# Nanobody design against a PilZ domain-containing protein

Target, a bacterial PilZ domain-containing protein: MVLGIKSRGQPRAKVKWPVHIQTTRGSIYGVTTNVSTSGAYISCQEPSEVEGKLRVTIEVPHRRSLNIVARVVWHTVTTPNESTSGFGIGVKFAHISAKDRQLLKSLLAKHLERN

Starting nanobody, numbered sequentially rather than by an antibody scheme: QVQLQESGGGSVQAGGSLRLSCVASGSTDILYATDWYRQAPGKQRELVAGIFGRDHLNYGDFVKGRFTISRDNAKNTVYLQMDSLKPEDTAVYYCAALFMDEDFNYPIYWGHGTQVTVSS

The predicted pose of the binder on its target:
């Protein structure tokens, strides 16, 4: 299964940033595999409890956390070439503050400039 | 190896306060996440509060502003300040910590728990 089947969207950086997903039963942790200004793919441990709208926090190394309400648009059973994680989700950002989106924009521009 | 030590539990009257501490040892680096969970007899374990990354704080819905999580990086300690305690807050409170390794595995370590008892 090709992640990002509708790939004529935003540019995506292949970055591995820690992720927290808040659920009613507790915390689910993971790591991004790629990020754009409007979405991300996240490798995580608890796939059966992630659906619909999620409160997602992405830790950008050496900066700060991005606080995002995201909608799950894609699941995969196994993420190839990932560690022991057996699940990945694609999310679209439903709500992200202007401050956080601007930071994300600037970091992604810098990442793509370095090649 | 990572070890977690909880402290600060005990008995208190309703309306009172307690401050729980979780001290992590076996690492000199900042934890990626520290959470407080609680479990009362016959109930499922539930998230009370957590810190993720540098500044992200979260709270269980039942907290309703009564508890505050904070961190002292110099002491490698995470605190849970619990105010306006109610009898339904009676539970064993557990500290859990997440470290991410170089391969992006993120094992979770648990403390042994500390009893909080709130009497009417």
């Amino acid at each position: 299964m090709v992640l990002g089947i509708k790939s004529r969207g935003q540019p995506r950086a292949k970055v591995k940033w820690p992720v927290h997903i808040q659920t009613t039963r507790g915390s689910i942790y993971g790591v991004t595999t790629n990020v754009s200004t409007s979405g991300a793919y996240i490798s995580c441990q608890e796939p059966s409890e992630v659906e619909g709208k999620l409160r997602v926090t992405i830790e950008v190394p050496h900066r700060r956390s991005l606080n995002i309400v995201a909608r799950v648009v894609w699941h995969t059973v196994t993420t190839p070439n990932e560690s022991t994680s057996g699940f990945g989700i694609g999310v679209k950002f439903a709500h992200i503050s202007a401050k956080d989106r601007q930071l994300l924009k600037s970091l992604l521009a810098k990442h793509l400039e370095r090649n | 190896q990572v070890q977690l030590q909880e402290s600060g539990g005990g008995s208190v009257q309703a309306g009172g306060s307690l401050r729980l501490s979780c001290v992590a040892s076996g690492s000199t680096d900042i934890l990626y996440a520290t959470d407080w969970y609680r479990q009362a007899p016959g109930k499922q374990r539930e998230l009370v509060a957590g810190i993720f990354g540098r500044d992200h704080l979260n709270y269980g819905d039942f907290v309703k502003g009564r508890f505050t999580i904070s961190r002292d990086n110099a002491k490698n300690t995470v605190y849970l300040q619990m105010d306006s305690l109610k009898p339904e807050d009676t539970a064993v409170y557990y500290c859990a910590a997440l470290f991410m390794d170089e391969d992006f595995n993120y094992p979770i370590y648990w403390g042994h728990g500390t009893q909080v008892t709130v009497s009417s």

All structures and effects on binding here are computed, not measured, and may be mistaken.

## CDR2 and its neighbouring loops

What happens when the nanobody takes Tyr32Val in CDR1 with Phe52Gln and Gly53His in CDR2? Predicted binding is greatly reduced, so the starting sequence remains the template for further mutations. In the template, Tyr32 rests on target Pro18, Gly53 grazes target Glu59, and Phe52 covers target Pro18, Val19, His20, Tyr29, Thr57 and Glu59. Losing two aromatic rings probably weakens this packing, but the design has no reliable modelled placement, and no single mutation can be blamed.

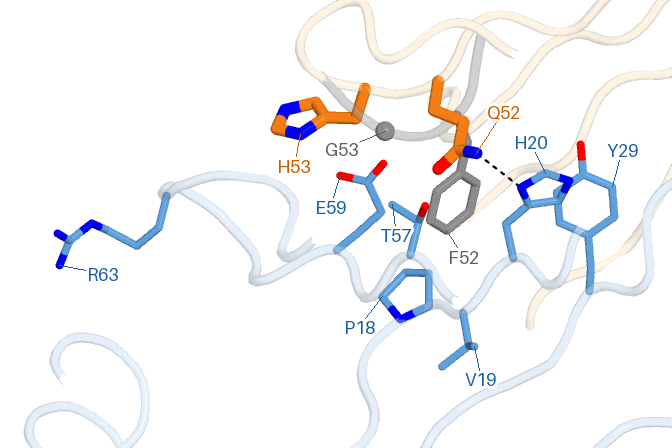
Phe52Gln and Gly53His near target Pro18, His20, Tyr29 and Glu59, with old side chains gray, new ones orange and target residues blue. Only one of the repeated predictions is pictured each time, with dashes for its possible hydrogen bonds; some don't hold up in repeat predictions, and the text doesn't count them.

How does Leu98Ile in CDR3 fare? Predicted binding is essentially unchanged, and the template stays. Both hydrophobic isomers lie against target Tyr29, so the branch point seems to matter little. Binder Tyr106 gains a hydrogen bond to the backbone of target Gln45, without evident benefit.

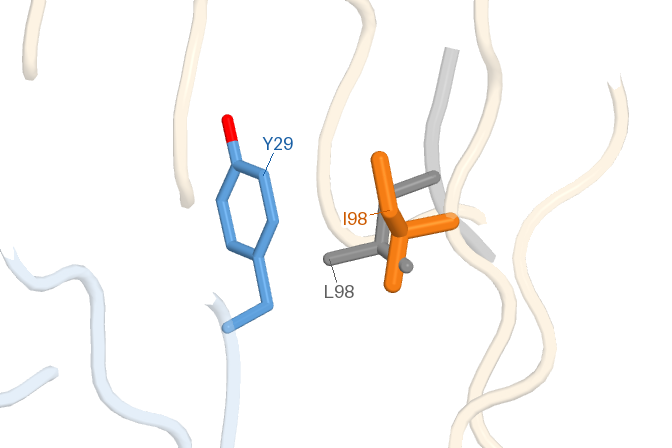
Leu98Ile beside target Tyr29.

What about Phe52Lys and Arg54Trp in CDR2, with Met100His in CDR3? By the model, this design is far less likely to bind, and it is dropped. The template's Arg54 hydrogen-bonds with target Glu59 and Arg63, and its Met100 touches target Pro18. The new contacts are uncertain, but putting a charged lysine on the partly nonpolar patch beneath binder Phe52 is one plausible cost.

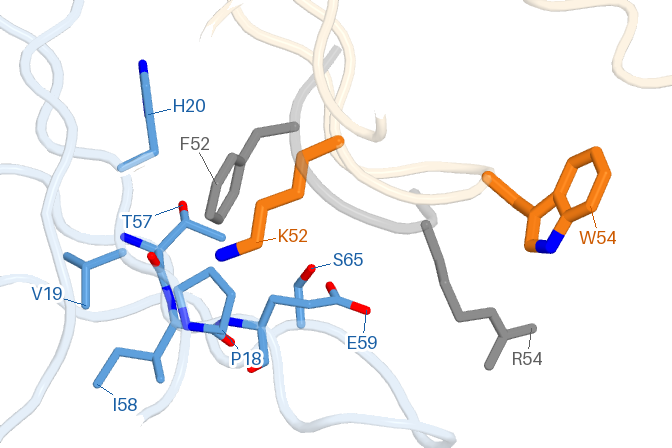
Phe52Lys and Arg54Trp laid onto the template's pose, near target Pro18, His20, Glu59 and Ser65.

What does Phe52Ile do alone? The design is predicted to bind much more weakly, with no dependable position on the target, and is set aside. Isoleucine is hydrophobic, but its short, branched side chain probably cannot span the target strands as the flat ring does.

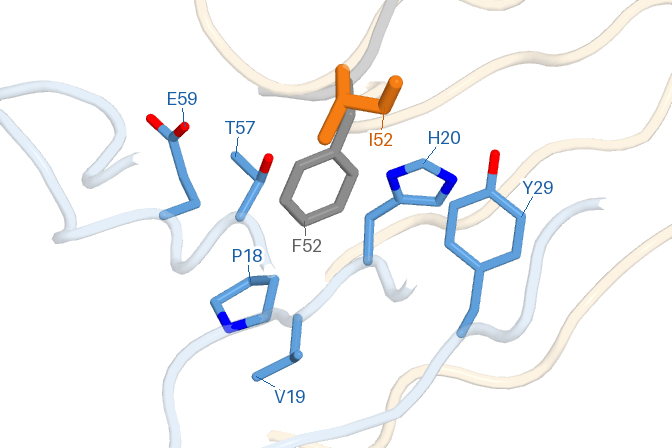
Phe52Ile among target Pro18, Val19, His20 and Tyr29.

And Phe52Met, combined with Phe104Tyr and Tyr106Phe in CDR3? Predicted binding falls sharply, so the template holds. Its Phe104 leans on target Lys16, and its Tyr106 on target Tyr29, Gly30 and Gln45. The mutations add one hydroxyl, remove another and trade the ring at 52 for a flexible chain. Without a trustworthy structure or separate tests, their effects cannot be untangled.

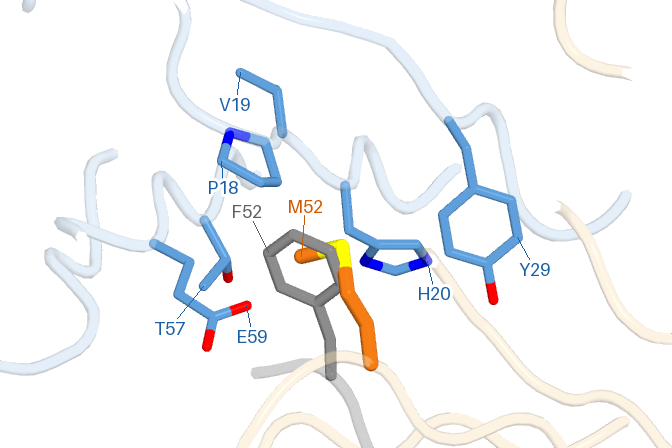
Phe52Met facing target Pro18, Val19, His20 and Tyr29.

What follows from Tyr59Arg in CDR2 with Asp103Thr and Asn105Ile in CDR3? The model makes binding far less likely, and none is kept. Binder Tyr59 bonds to target Gln22 through its backbone, which arginine could also supply, while binder Asp103 and Asn105 have no steady target contacts. The old contacts do not explain the loss, and the new ones are unresolved.

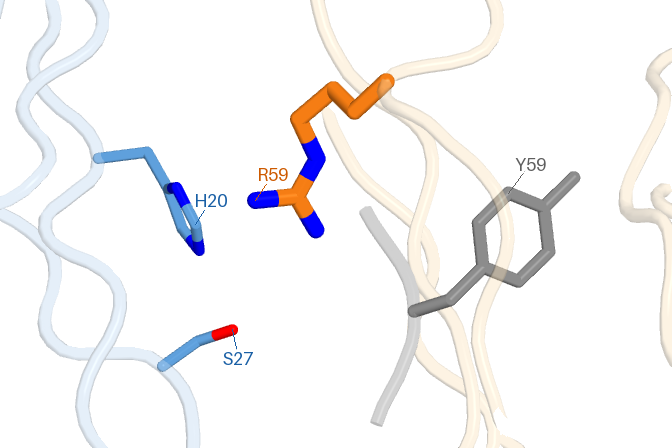
Tyr59Arg laid onto the template's pose, near target His20 and Ser27.

How does Phe52Leu compare with the template? Predicted binding is much reduced, and the design, which finds no convincing placement, is discarded. Leucine and isoleucine have now each been tested alone, suggesting that the target surface around Pro18, His20 and Tyr29 needs a ring's breadth and flatness as well as hydrophobicity.

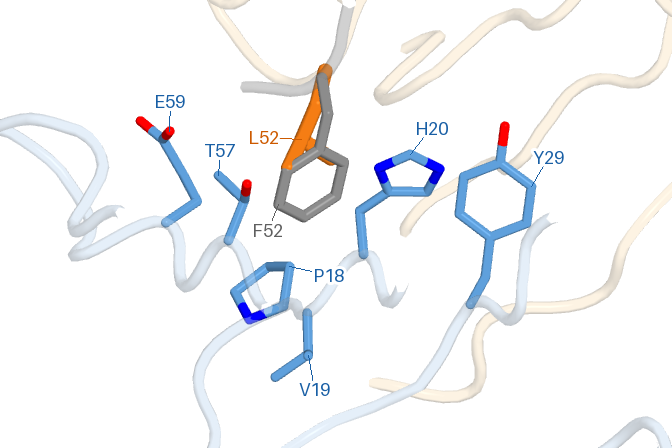
Phe52Leu with target Pro18, His20, Tyr29 and Thr57.

## CDR3 and the end of CDR2

Does Asn105Leu in CDR3 make a difference? The design is predicted to bind far more weakly, and asparagine stays. Contacts offer no explanation, since binder Asn105 has no steady target partner and leucine's position is uncertain. An effect on the loop's shape is possible.

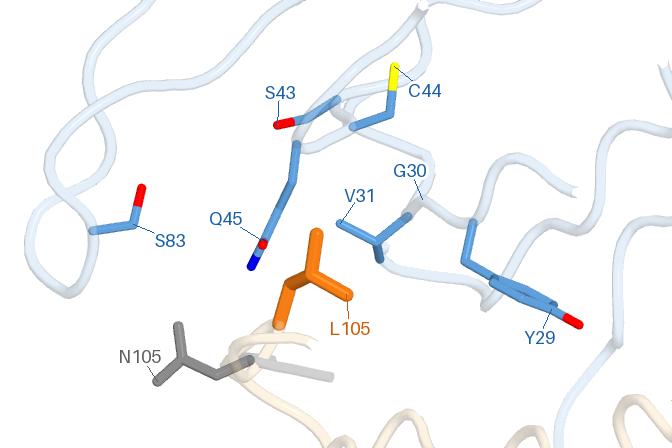
Asn105Leu near target Tyr29, Val31 and Gln45.

What comes of Leu57Ile in CDR2 with Phe104Leu and Tyr106Phe in CDR3? Predicted binding drops steeply, leaving the template in place. Binder Leu57 makes no lasting target contact, whereas the two rings meet target Lys16, Tyr29, Gly30 and Gln45. Removing the ring at 104 may cost packing, but there is no reliable complex to confirm this.

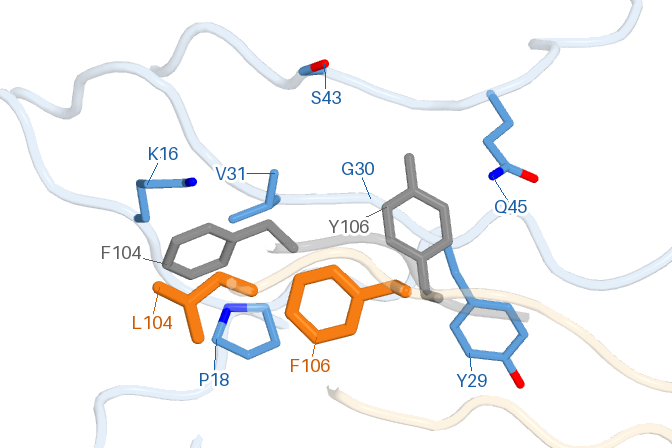
Tyr106Phe and Phe104Leu near target Lys16, Tyr29, Gly30 and Gln45.

What is the effect of Asn58Tyr in CDR2? Predicted binding is greatly improved, and this design becomes the template. Asparagine touched target Gln22, whereas tyrosine lies against target His20 and hydrogen-bonds to it. A ring bearing a hydroxyl plausibly suits histidine, which is itself both aromatic and polar.

The surroundings shift too. Binder Asp55 and Tyr106 gain hydrogen bonds to target Ser65 and Gln45, respectively, and binder Phe104 reaches target Val31. Meanwhile, binder Phe52 leaves target Thr57 and Glu59, and binder Arg54 loses its bond to target Arg63.

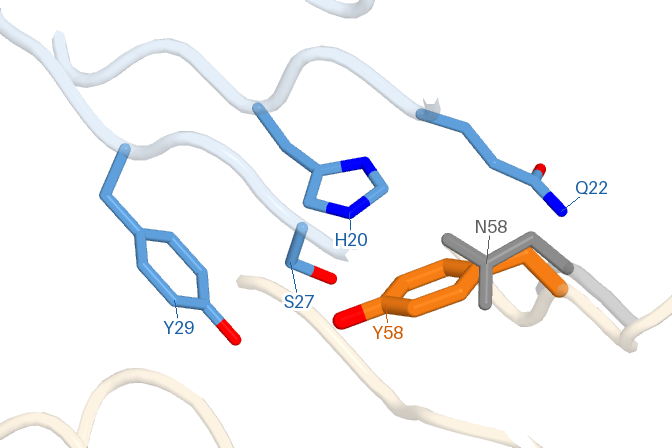
Asn58Tyr beside target His20, Gln22, Ser27 and Tyr29.

How does this template respond to Tyr59Phe in CDR2 with Leu98Ala and Tyr106Phe in CDR3? The design is predicted to bind more tightly, and all three mutations enter the template. Binder Phe59 keeps the backbone bond to target Gln22, and the smaller Ala98 still meets target Tyr29. Binder Phe106 stays on target Tyr29 and Gly30 but gives up Val31, Ser43 and Gln45, and the bond from binder Asp55 to target Ser65 disappears. Smaller side chains may settle better around target Tyr29, though the contacts do not establish why the combination helps.

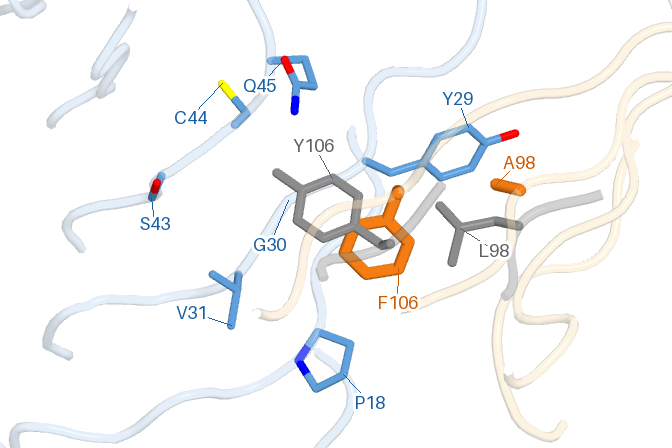
Tyr106Phe and Leu98Ala around target Tyr29, Gly30 and Gln45.

What does Asn105Arg do in CDR3? Predicted binding stays about level, and the mutation is not adopted. Asparagine only brushes target Gln45 in this template, while the longer arginine rests against it. Position 105 may tolerate polar side chains better than leucine, although leucine was tested on an earlier template.

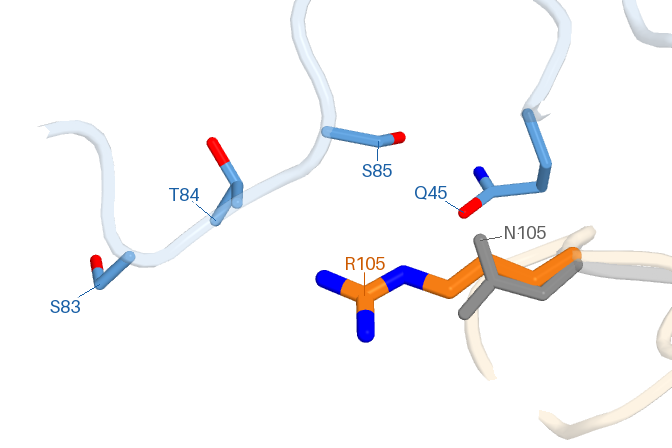
Asn105Arg near target Gln45, Ser83, Thr84 and Ser85.

## Contacts across CDR1, CDR2 and CDR3

What if Tyr32Met and Ala33Gly in CDR1 accompany Phe99Tyr in CDR3? By the model, the design is about as likely to bind, so the template stands. Binder Met32 keeps target Pro18 and adds Tyr29, but loses tyrosine's hydrogen bond to target Glu59. Binder Gly33 scarcely reaches target Tyr29, and neither ring at 99 makes steady contact. Among other shifts, binder Phe52 regains target Thr57 and Glu59, and binder His56 trades target His20 for Asn67. Gains and losses may cancel.

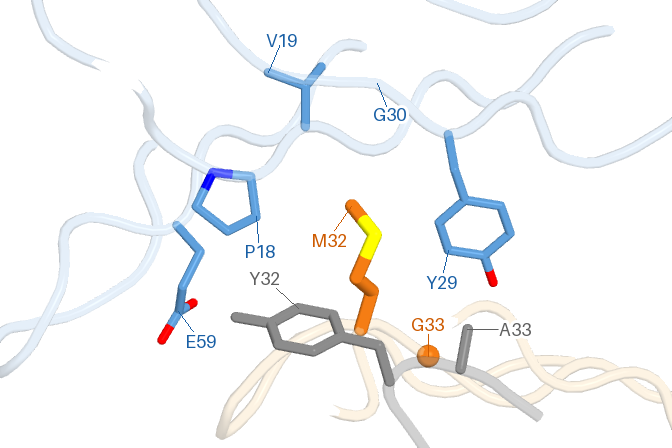
Tyr32Met and Ala33Gly near target Pro18, Tyr29 and Glu59.

Does the CDR2 reversal Phe59Tyr matter? Predicted binding hardly moves, and Phe59 remains. Either residue bonds to target Gln22 through its backbone, which needs no hydroxyl. The earlier triple mutation therefore probably owes its gain to Leu98Ala, Tyr106Phe or both.

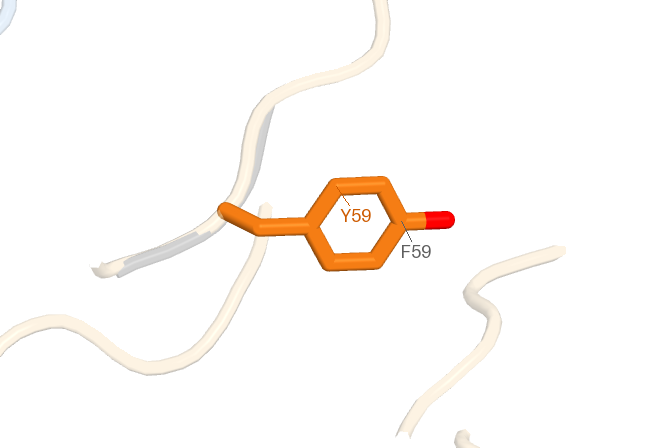
Phe59Tyr, with no target residue close enough to be drawn.

How does Phe104His in CDR3 turn out? The design is predicted to bind about as tightly and is not carried forward. Histidine preserves the contacts with target Lys16 and Val31, suggesting that a smaller, more polar ring can serve here.

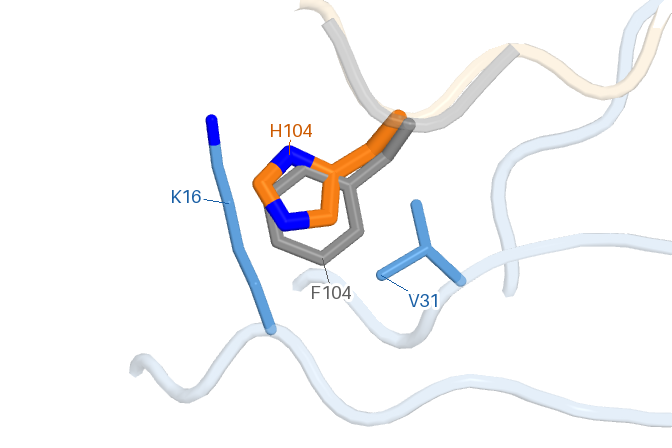
Phe104His beside target Lys16 and Val31.

What happens with Tyr32Met, Phe59Tyr and Asn105Arg together, one in each loop? Predicted binding is effectively unchanged, and the template is retained. Binder Met32 touches target Pro18 and Glu59 without tyrosine's hydrogen bond, binder Tyr59 keeps its bond to target Gln22, and binder Arg105 meets target Gln45. Binder Phe52 regains target Glu59 while binder His56 loses target His20, apparently an even exchange overall.

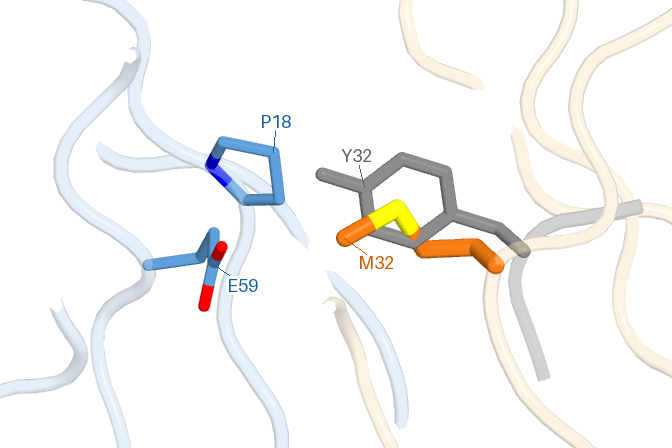
Tyr32Met beside target Pro18 and Glu59.

What does Gly53Pro do to CDR2? Binding becomes far less likely in the model, so glycine stays. Both residues only graze target Glu59, but their neighbours change. Binder Phe52 loses target Pro18 and Val19 while gaining Thr57, and binder Arg54 swaps its backbone hydrogen bond to target Glu59 for a salt bridge. Proline's rigid backbone probably distorts the loop that positions Phe52.

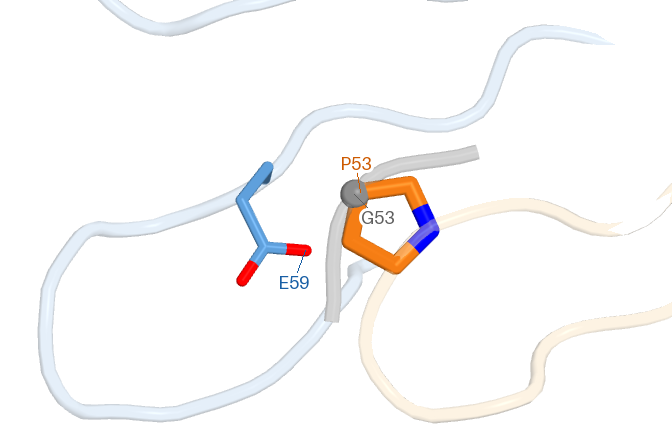
Gly53Pro beside target Glu59.

## The whole interface

The best design carries Asn58Tyr, Tyr59Phe, Leu98Ala and Tyr106Phe. Its interface is confidently modelled, and it is predicted to bind much more tightly than the starting nanobody.

Final sequence: QVQLQESGGGSVQAGGSLRLSCVASGSTDILYATDWYRQAPGKQRELVAGIFGRDHLYFGDFVKGRFTISRDNAKNTVYLQMDSLKPEDTAVYYCAAAFMDEDFNFPIYWGHGTQVTVSS

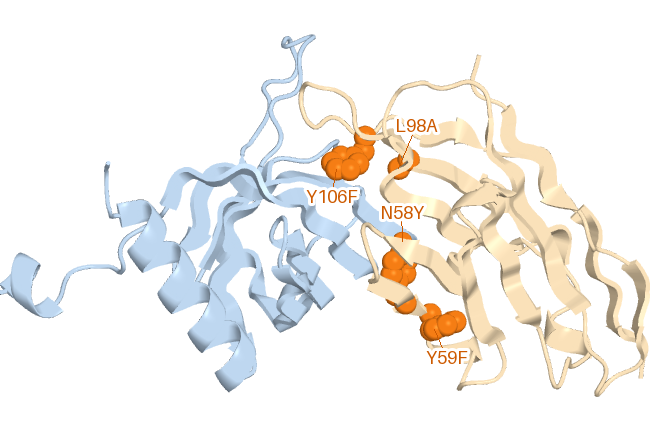
The final complex, with the target pale blue, the binder pale orange and side chains that differ from the start as orange spheres.

The predictions favor aromatic side chains over the target strands bearing Pro18, His20 and Tyr29. On the binder, that means phenylalanine at 52, a flexible glycine at 53, and tyrosine at 58 against target His20. Small Ala98 and aromatic Phe106 are favored as a pair around target Tyr29.

Other binder positions allow some choice: tyrosine or methionine at 32, phenylalanine or tyrosine at 59, and phenylalanine or histidine at 104. The predictions argue against replacing the ring at 52 with an aliphatic chain, placing proline at 53, or putting leucine at 105.